# Antibody variants against a bacterial ABM domain-containing protein

The target is a bacterial ABM domain-containing protein.

Target sequence: MATAVVVQYRTRPGAAEENQRSIERVFGELAELHPEGLRYTALRMPDGVGFVHVAIVEGETALTDLPAFREFQAGAADRMAEPPVVTRAAVIGAYHP

Starting antibody Fv, numbered sequentially along each chain: VH: QVQLQQSGPRLVRPSQTLSLTCAISGDSVSSGDYEWSWIRQSPSRGLEWLGRTFNIFGWVNDYAVSVKSRITVNPDTSRNQFTLQLNSVTPEDTALYYCARAPIFSPSPYFDYWGQGTLVTVSS VL: QSALTQPASVSGSPGQSITISCTGTSSDVGGLEGATWYQQHPDKAPKVLLYYASKRASGVSSRFSGSKSGNTASLTISGLQAEDQADYHCSSETSSNGYVFGGGTKLTVL

The two are predicted to dock like this:
């Protein structure tokens, strides 16, 4: 049974757009590289500043091998209103058409 | 090759602060792939996880409920190390202290590299 | 008082198989899908054997295997050898984003 890593955080109000653009660059790289053993979703919450990342880990995948991920991570602390909350969760179901 | 090298005093008086350092070689404390923990071991309580620090979208700290009012774990990126500070110690804090690394993006975490251990005695 | 209960000791003869149990006693540790097992020889740091209940860490002999059922995880050591004499610890994540260890099991090889 797989485990999800869930990262939840809020940006400062003025930083959400840059945060989203940085995430979009990460997903652009993922779309090109197709790393194995990783399923990854990033969400922006209705309040416009909340974000949720869900990564389902089926192997030992190094996200920091991705240049765009390193760039996102390097800038992330400056955008956060508070420290992120990181949780591991059991995957009780996942559906992908 | 990853190594964790511990340093710090081995004798601390009650009510003082226990401070230990874990220096990392072969890896970076700021890596987004790993978390950095302090764990202690005593005959009466066995292995006891104390807390961690790691860098996912900024620095995150998590602490065991039993010590959260007294503990701080800090990274030091310029020296590539992380520290333990445990305030207001009592003789019950006497233990063999370890630092350890665990991968963040694994199906479950496991501590794959450990420091050599530091026996800290809290005695008046 | 640990949320994970292990027997204090187990023993076996060379060549036999033994099993060490680790039972969650609190909803805080759930069903032990993320159970991890460590071997610790005297005066040494723990060494990870298994994670995710049954996955072997790099370089760990296939004599070590793991399973879970309900809220109990099990470590089985087959073909018992003298060097297997050590302490064995289980661990699990908690619902409060921490880790907890079982009390440990001393394995004696007779």
């Amino acid at each position: 049974m797989a485990t999800a890593v869930v990262v939840q955080y809020r940006t400062r109000p003025g930083a959400a757009e840059e945060n989203q653009r940085s995430i979009e660059r990460v997903f652009g790289e993922l779309a090109e590289l197709h790393p194995e053993g990783l399923r990854y979703t990033a969400l922006r919450m209705p309040d416009g500043v909340g974000f949720v990342h869900v990564a389902i880990v089926e192997g030992e995948t190094a996200l920091t091998d991705l240049p765009a991920f390193r760039e996102f991570q390097a800038g992330a602390a400056d955008r956060m209103a508070e420290p992120p909350v990181v949780t591991r969760a059991a995957v009780i179901g996942a559906y992908h058409p | 090759q990853v190594q964790l090298q511990q340093s710090g005093p081995r004798l601390v008086r009650p009510s003082q602060t226990l401070s230990l350092t874990c220096a990392i070689s072969g890896d970076s404390v700021s890596s987004g792939d790993y978390e950095w923990s302090w764990i202690r071991q005593s005959p009466s309580r066995g292995l006891e996880w104390l807390g961690r620090t790691f860098n996912i979208f900024g620095w995150v700290n998590d602490y065991a409920v039993s010590v959260k009012s007294r503990i701080t774990v800090n990274p030091d990126t310029s020296r590539n190390q992380f520290t333990l500070q445990l305030n207001s110690v009592t003789p019950e804090d006497t233990a063999l202290y370890y630092c350890a690394r665990a991968p963040i993006f694994s199906p479950s975490p496991y501590f794959d590299y450990w420091g050599q251990g530091t026996l800290v005695t809290v005695s008046s | 008082q640990s949320a994970l209960t292990q027997p204090a000791s187990v023993s076996g003869s060379p060549g036999q198989s033994i099993t060490i149990s680790c039972t969650g006693t609190s909803s805080d540790v759930g069903g032990l899908e993320g159970a991890t097992w460590y071997q610790q020889h005297p005066d040494k740091a723990p060494k990870v054997l298994l994670y995710y209940a049954s996955k072997r860490a790099s370089g760990v002999s296939s004599r070590f295997s793991g399973s879970k059922s309900g809220n109990t995880a099990s470590l089985t050591i087959s073909g018992l050898q003298a060097e297997d004499q050590a302490d064995y610890h289980c661990s699990s994540e908690t619902s409060s984003n921490g880790y907890v260890f079982g009390g440990g099991t001393k394995l004696t090889v007779l």

All structures and binding effects described here are computed predictions, not measurements.

## 1. Heavy I56Y

What happens when I56 in heavy CDR-H2 becomes tyrosine?

Predicted binding is essentially unchanged, and the starting design remains the running best. Isoleucine only grazes target V7, Q73, P84 and V86, whereas tyrosine rests against target V5, V7, F69 and V86. Other contacts shift, including the loss of a backbone hydrogen bond between heavy N55 and target Q73, so gains and losses may cancel.

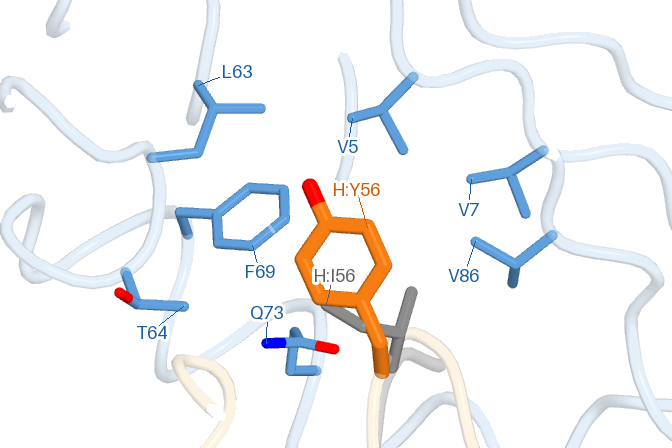
Heavy I56Y near target V5, V7, F69 and V86, with the old side chain gray, the new one orange and target residues blue. In every panel, a dashed line is a polar contact in that particular model; some don't hold up in repeat predictions, and the text doesn't count them.

## 2. Heavy F57H

How does histidine compare with phenylalanine at the next CDR-H2 position?

It ranks about the same and is not kept. Heavy F57 occupies a largely aromatic pocket formed by target V7, Y9, H53, F69 and F72. Histidine retains target Y9 and F72, reaches A76 and M80, and hydrogen-bonds to Q73. These new interactions plausibly make up for the lost packing.

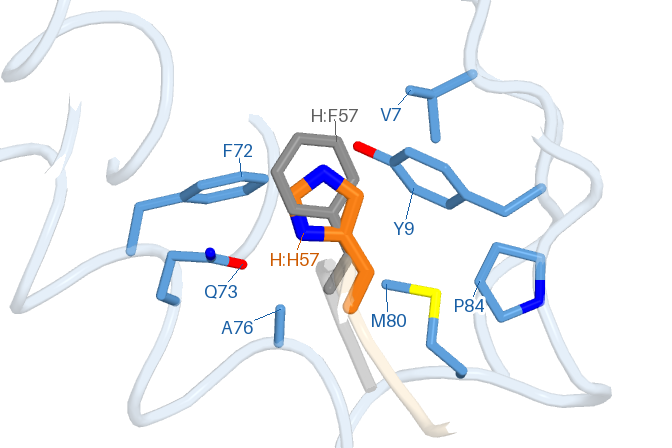
Heavy F57H among target Y9, F72, Q73, A76 and M80.

## 3. Heavy F57L

What does leucine do in the same place?

Predicted binding stays level, so heavy F57 remains. Leucine gives up target V7, H53 and F69, keeps Y9 and F72, and adds Q73, A76 and P84. An aromatic ring appears to be optional here.

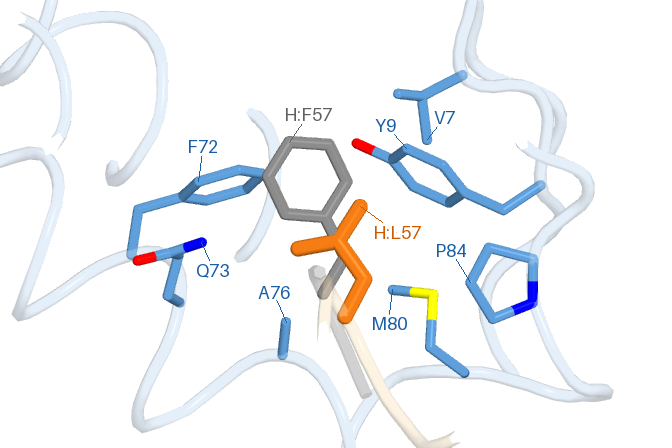
Heavy F57L beside target Y9, F72, Q73, A76 and P84.

## 4. Heavy P109M

How does the design respond to methionine in place of this CDR-H3 proline?

The mutation is computed to be neutral and is left out. Proline lies against target R88, while methionine hardly reaches it, and light Y52 loses its hydrogen bond to the backbone of target M1. Neither contact seems decisive.

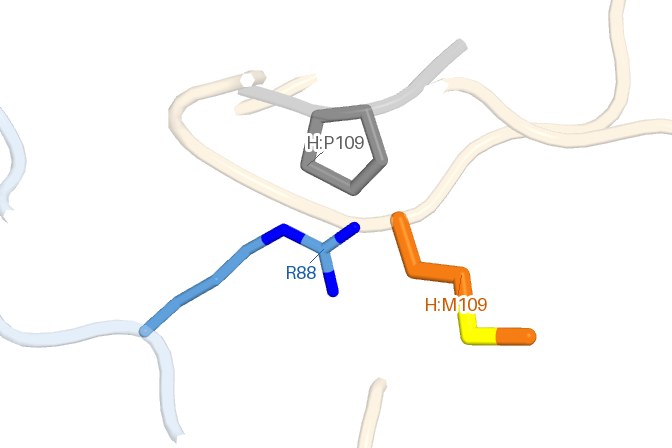
Heavy P109M next to target R88.

## 5. Heavy F57W

What follows from enlarging heavy F57 to tryptophan?

The ranking hardly moves, and phenylalanine is retained. Tryptophan keeps the original pocket contacts and adds target Q73 and A76, while heavy N55 loses its backbone hydrogen bond to target Q73. The pocket seems to accommodate different sizes without rewarding extra bulk.

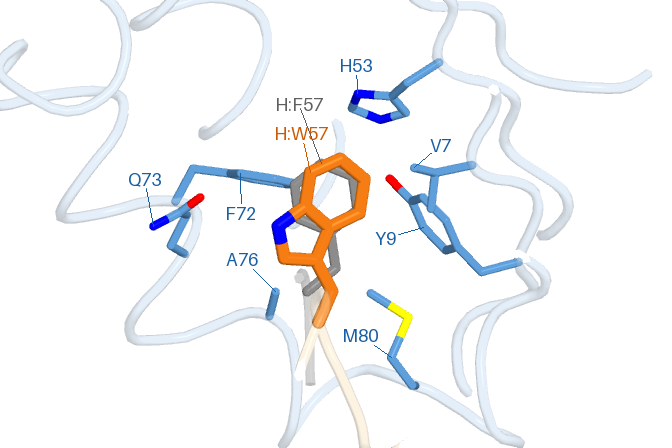
Heavy F57W among target V7, Y9, H53, F72, Q73 and A76.

## 6. Heavy P109A

Where does a variant with alanine at heavy 109 rank?

It roughly ties with the running best and is set aside. Like methionine, alanine makes only glancing contact with target R88. Together, these variants suggest that the proline's packing and rigidity contribute little.

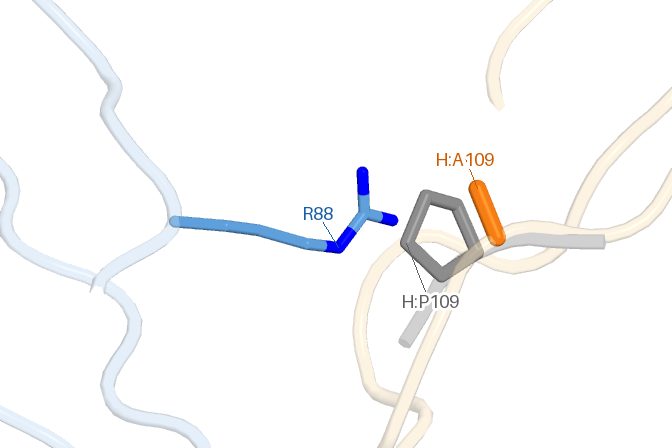
Heavy P109A beside target R88.

## 7. Heavy F105P

What is the effect of proline at heavy 105, in CDR-H3?

Predicted binding is reduced, so heavy F105 stays. Its ring covers a hydrophobic patch of target V5, V57 and L63. The proline variant cannot be placed reliably, leaving its contacts unknown. Removing the ring or constraining the loop backbone could each account for the drop.

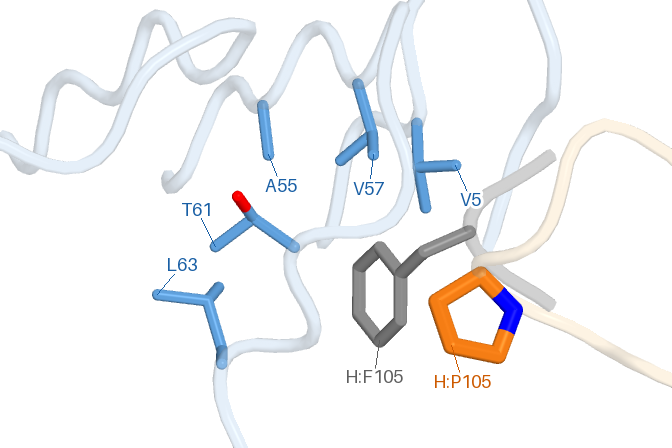
Heavy F105P with target V5, A55, V57, T61 and L63.

## 8. Heavy I104V

How does shortening the neighboring isoleucine to valine affect the design?

Predicted binding is improved, and this variant becomes the running best. Both residues form a backbone hydrogen bond with target R88. Elsewhere, heavy I56 settles onto target V86 and heavy F105 leaves target L63. The smaller side chain may let the loops seat differently, though the contacts offer no clear explanation.

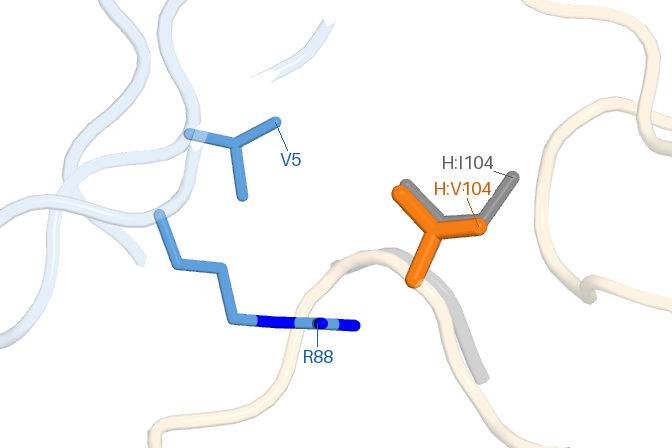
Heavy I104V near target V5 and R88.

## 9. Heavy V60F

With heavy V104 in place, what does phenylalanine do at heavy 60 in CDR-H2?

It ranks lower and is dropped. Valine touches target P84, and the ring extends that contact to P83. Heavy F57 also gains target M80, but heavy I56 comes away from target V7. The added bulk may disturb neighboring packing that matters more.

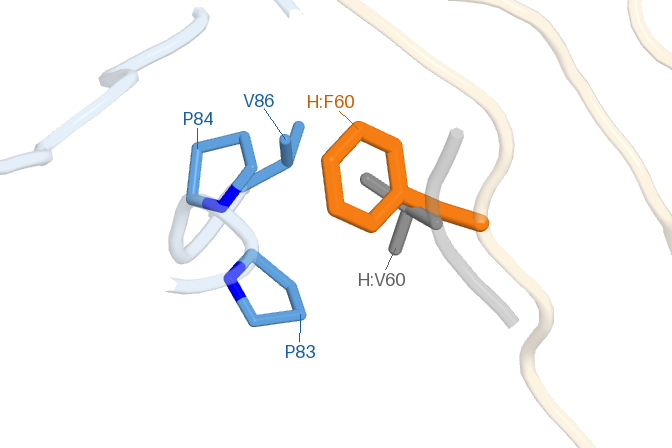
Heavy V60F beside target P83, P84 and V86.

## 10. Heavy N55G and F105Y

How do glycine in CDR-H2 and tyrosine in CDR-H3 fare together?

The pair is predicted to weaken binding, and neither mutation is kept. Glycine loses the backbone hydrogen bond to target Q73. Tyrosine retains target V57 and T61 but exchanges V5 for T64, while heavy I56 loses target V7. A more flexible loop or a hydroxyl on a hydrophobic patch could be responsible, but the effects cannot be separated.

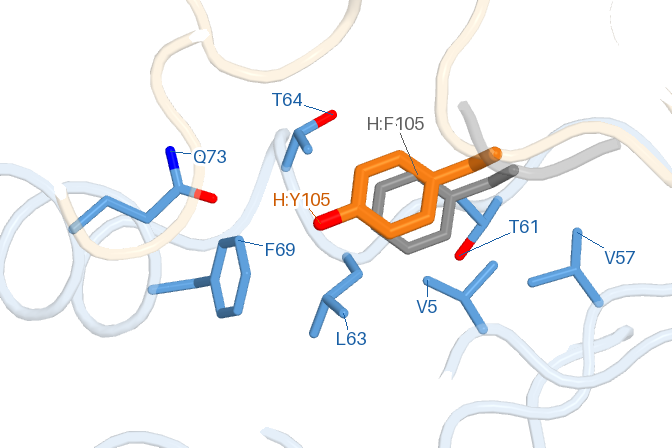
Heavy F105Y among target V5, V57, T61 and T64.

## 11. Heavy N55Y

What if heavy N55 alone changes, this time to tyrosine?

Predicted binding is greatly improved, making this the running best. Asparagine offers a backbone hydrogen bond to target Q73. Tyrosine hydrogen-bonds to that residue's backbone and lies against both Q73 and A77 on the target helix, while light E93 gains packing against target R88. A broad ring with a polar tip probably suits this helix because it can cover surface and bond at once.

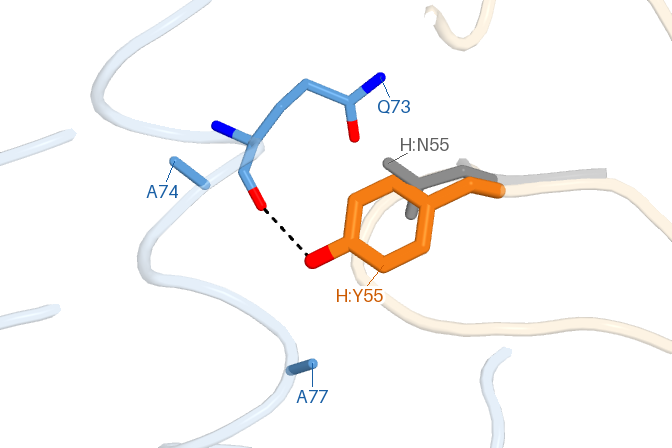
Heavy N55Y alongside target Q73, A74 and A77.

## 12. Heavy G58A and V104I

What comes of placing alanine in CDR-H2 while restoring isoleucine in CDR-H3?

The combination is computed to be unfavorable, and the running best stands. Alanine meets target A77 and P84, which glycine only skims. Isoleucine keeps the backbone bond to target R88 and adds V5. However, heavy Y55 loses its packing on target Q73 and A77, and heavy D33 its packing on target T64. The new methyl may displace the tyrosine, although undoing the favorable heavy I104V could also explain the result.

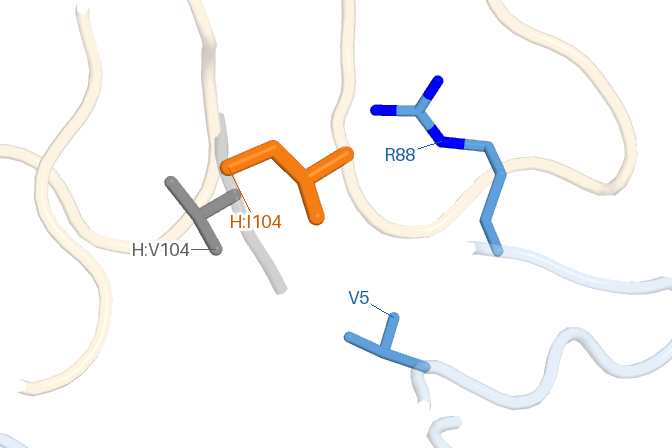
Heavy V104I near target V5 and R88.

## 13. Light E33H

How does histidine compare with glutamate at light 33, in CDR-L1?

Predicted binding is about the same, so glutamate stays. In the running best it scarcely contacts target T3 and R88, whereas histidine presses against both and hydrogen-bonds to T3. These gains may merely offset the removal of a negative charge near the target arginine.

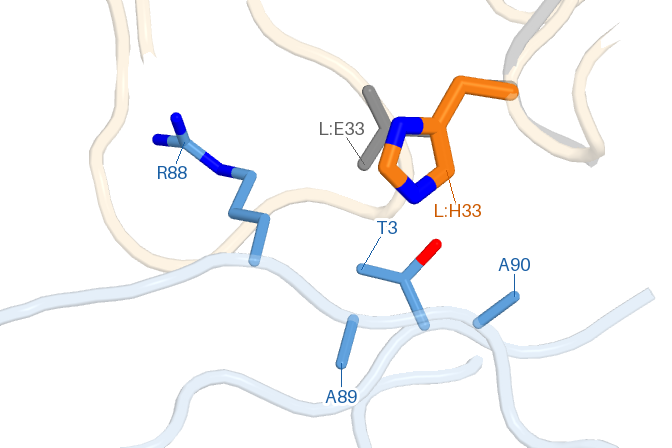
Light E33H with target T3, R88, A89 and A90.

## 14. Heavy I56V and S106K

What results from pairing valine in CDR-H2 with lysine in CDR-H3?

The variant ranks lower and is not carried forward. Valine preserves isoleucine's contacts with target V7 and V86. Serine brushes target V57 and R88, lysine brushes only R88, and light E93 loses its packing on that arginine. Repulsion between lysine and arginine is a plausible cause, but neither mutation is tested alone.

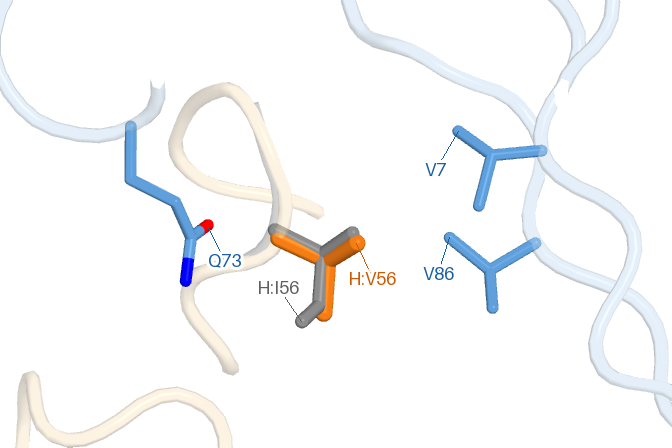
Heavy I56V near target V7, Q73 and V86.

## 15. Heavy V60R

How does arginine fare at heavy 60?

It is predicted to weaken binding, so valine remains. Arginine keeps the contact with target P84, bonds to its backbone and reaches V86. Heavy R52 also ceases to sit near the like-charged target R88. These apparently helpful changes do not explain the outcome, although the phenylalanine result likewise suggests that large side chains fit poorly here.

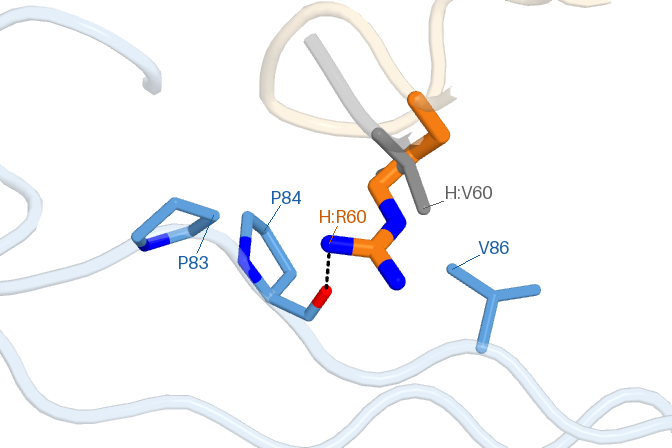
Heavy V60R beside target P83, P84 and V86.

## 16. Heavy G32A and P107E

What happens with alanine in CDR-H1 and glutamate in CDR-H3?

The pair is predicted to strengthen binding, and both mutations join the running best. Alanine fits against target T64 and Q73, which glycine hardly touches. Glutamate preserves the backbone hydrogen bond to target T3, lies along E58 and bonds to the backbone of G59. Heavy F57 loses packing on target Q73. Filling a small gap and reaching a target loop may both help, but neither can be credited separately.

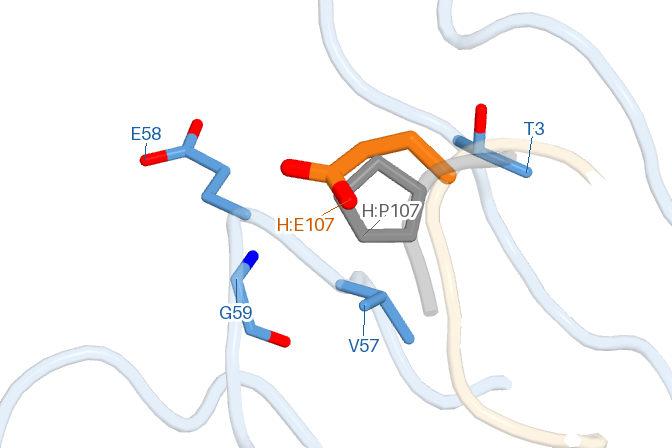
Heavy P107E among target T3, V57, E58 and G59.

## The final design and what the target wants

The best design overall carries heavy G32A, N55Y, I104V and P107E. It ranks far higher than the start, and its interface is predicted with confidence.

Final sequence: VH: QVQLQQSGPRLVRPSQTLSLTCAISGDSVSSADYEWSWIRQSPSRGLEWLGRTFYIFGWVNDYAVSVKSRITVNPDTSRNQFTLQLNSVTPEDTALYYCARAPVFSESPYFDYWGQGTLVTVSS VL: QSALTQPASVSGSPGQSITISCTGTSSDVGGLEGATWYQQHPDKAPKVLLYYASKRASGVSSRFSGSKSGNTASLTISGLQAEDQADYHCSSETSSNGYVFGGGTKLTVL

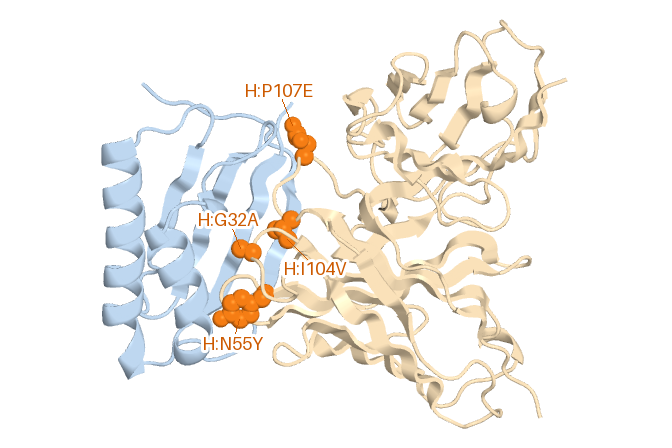
The final complex, with the target pale blue, the binder pale orange and side chains that differ from the start as orange spheres.

The predictions favor hydrophobic coverage of the target's strands and helices, with heavy F105 on target V5 and V57, heavy I56 on target V7 and V86, and heavy F57 in the aromatic pocket, where histidine, leucine and tryptophan do about as well. The strongest preference is for tyrosine at heavy 55, against target Q73 and A77.

Around target R88, the modelled interface uses salt bridges from heavy E35 and light E93, plus backbone hydrogen bonds from heavy P103, V104 and S106. Compact valines are favored at heavy 60 and 104, as is the pairing of heavy A32 with E107. Heavy 109 and light 33 tolerate the replacements tried.

The predictions argue against proline at heavy 105, bulky residues at heavy 60, and the heavy-chain pairs N55G with F105Y, G58A with V104I, and I56V with S106K. Extra contacts alone do not ensure better predicted binding, especially when neighboring residues lose theirs.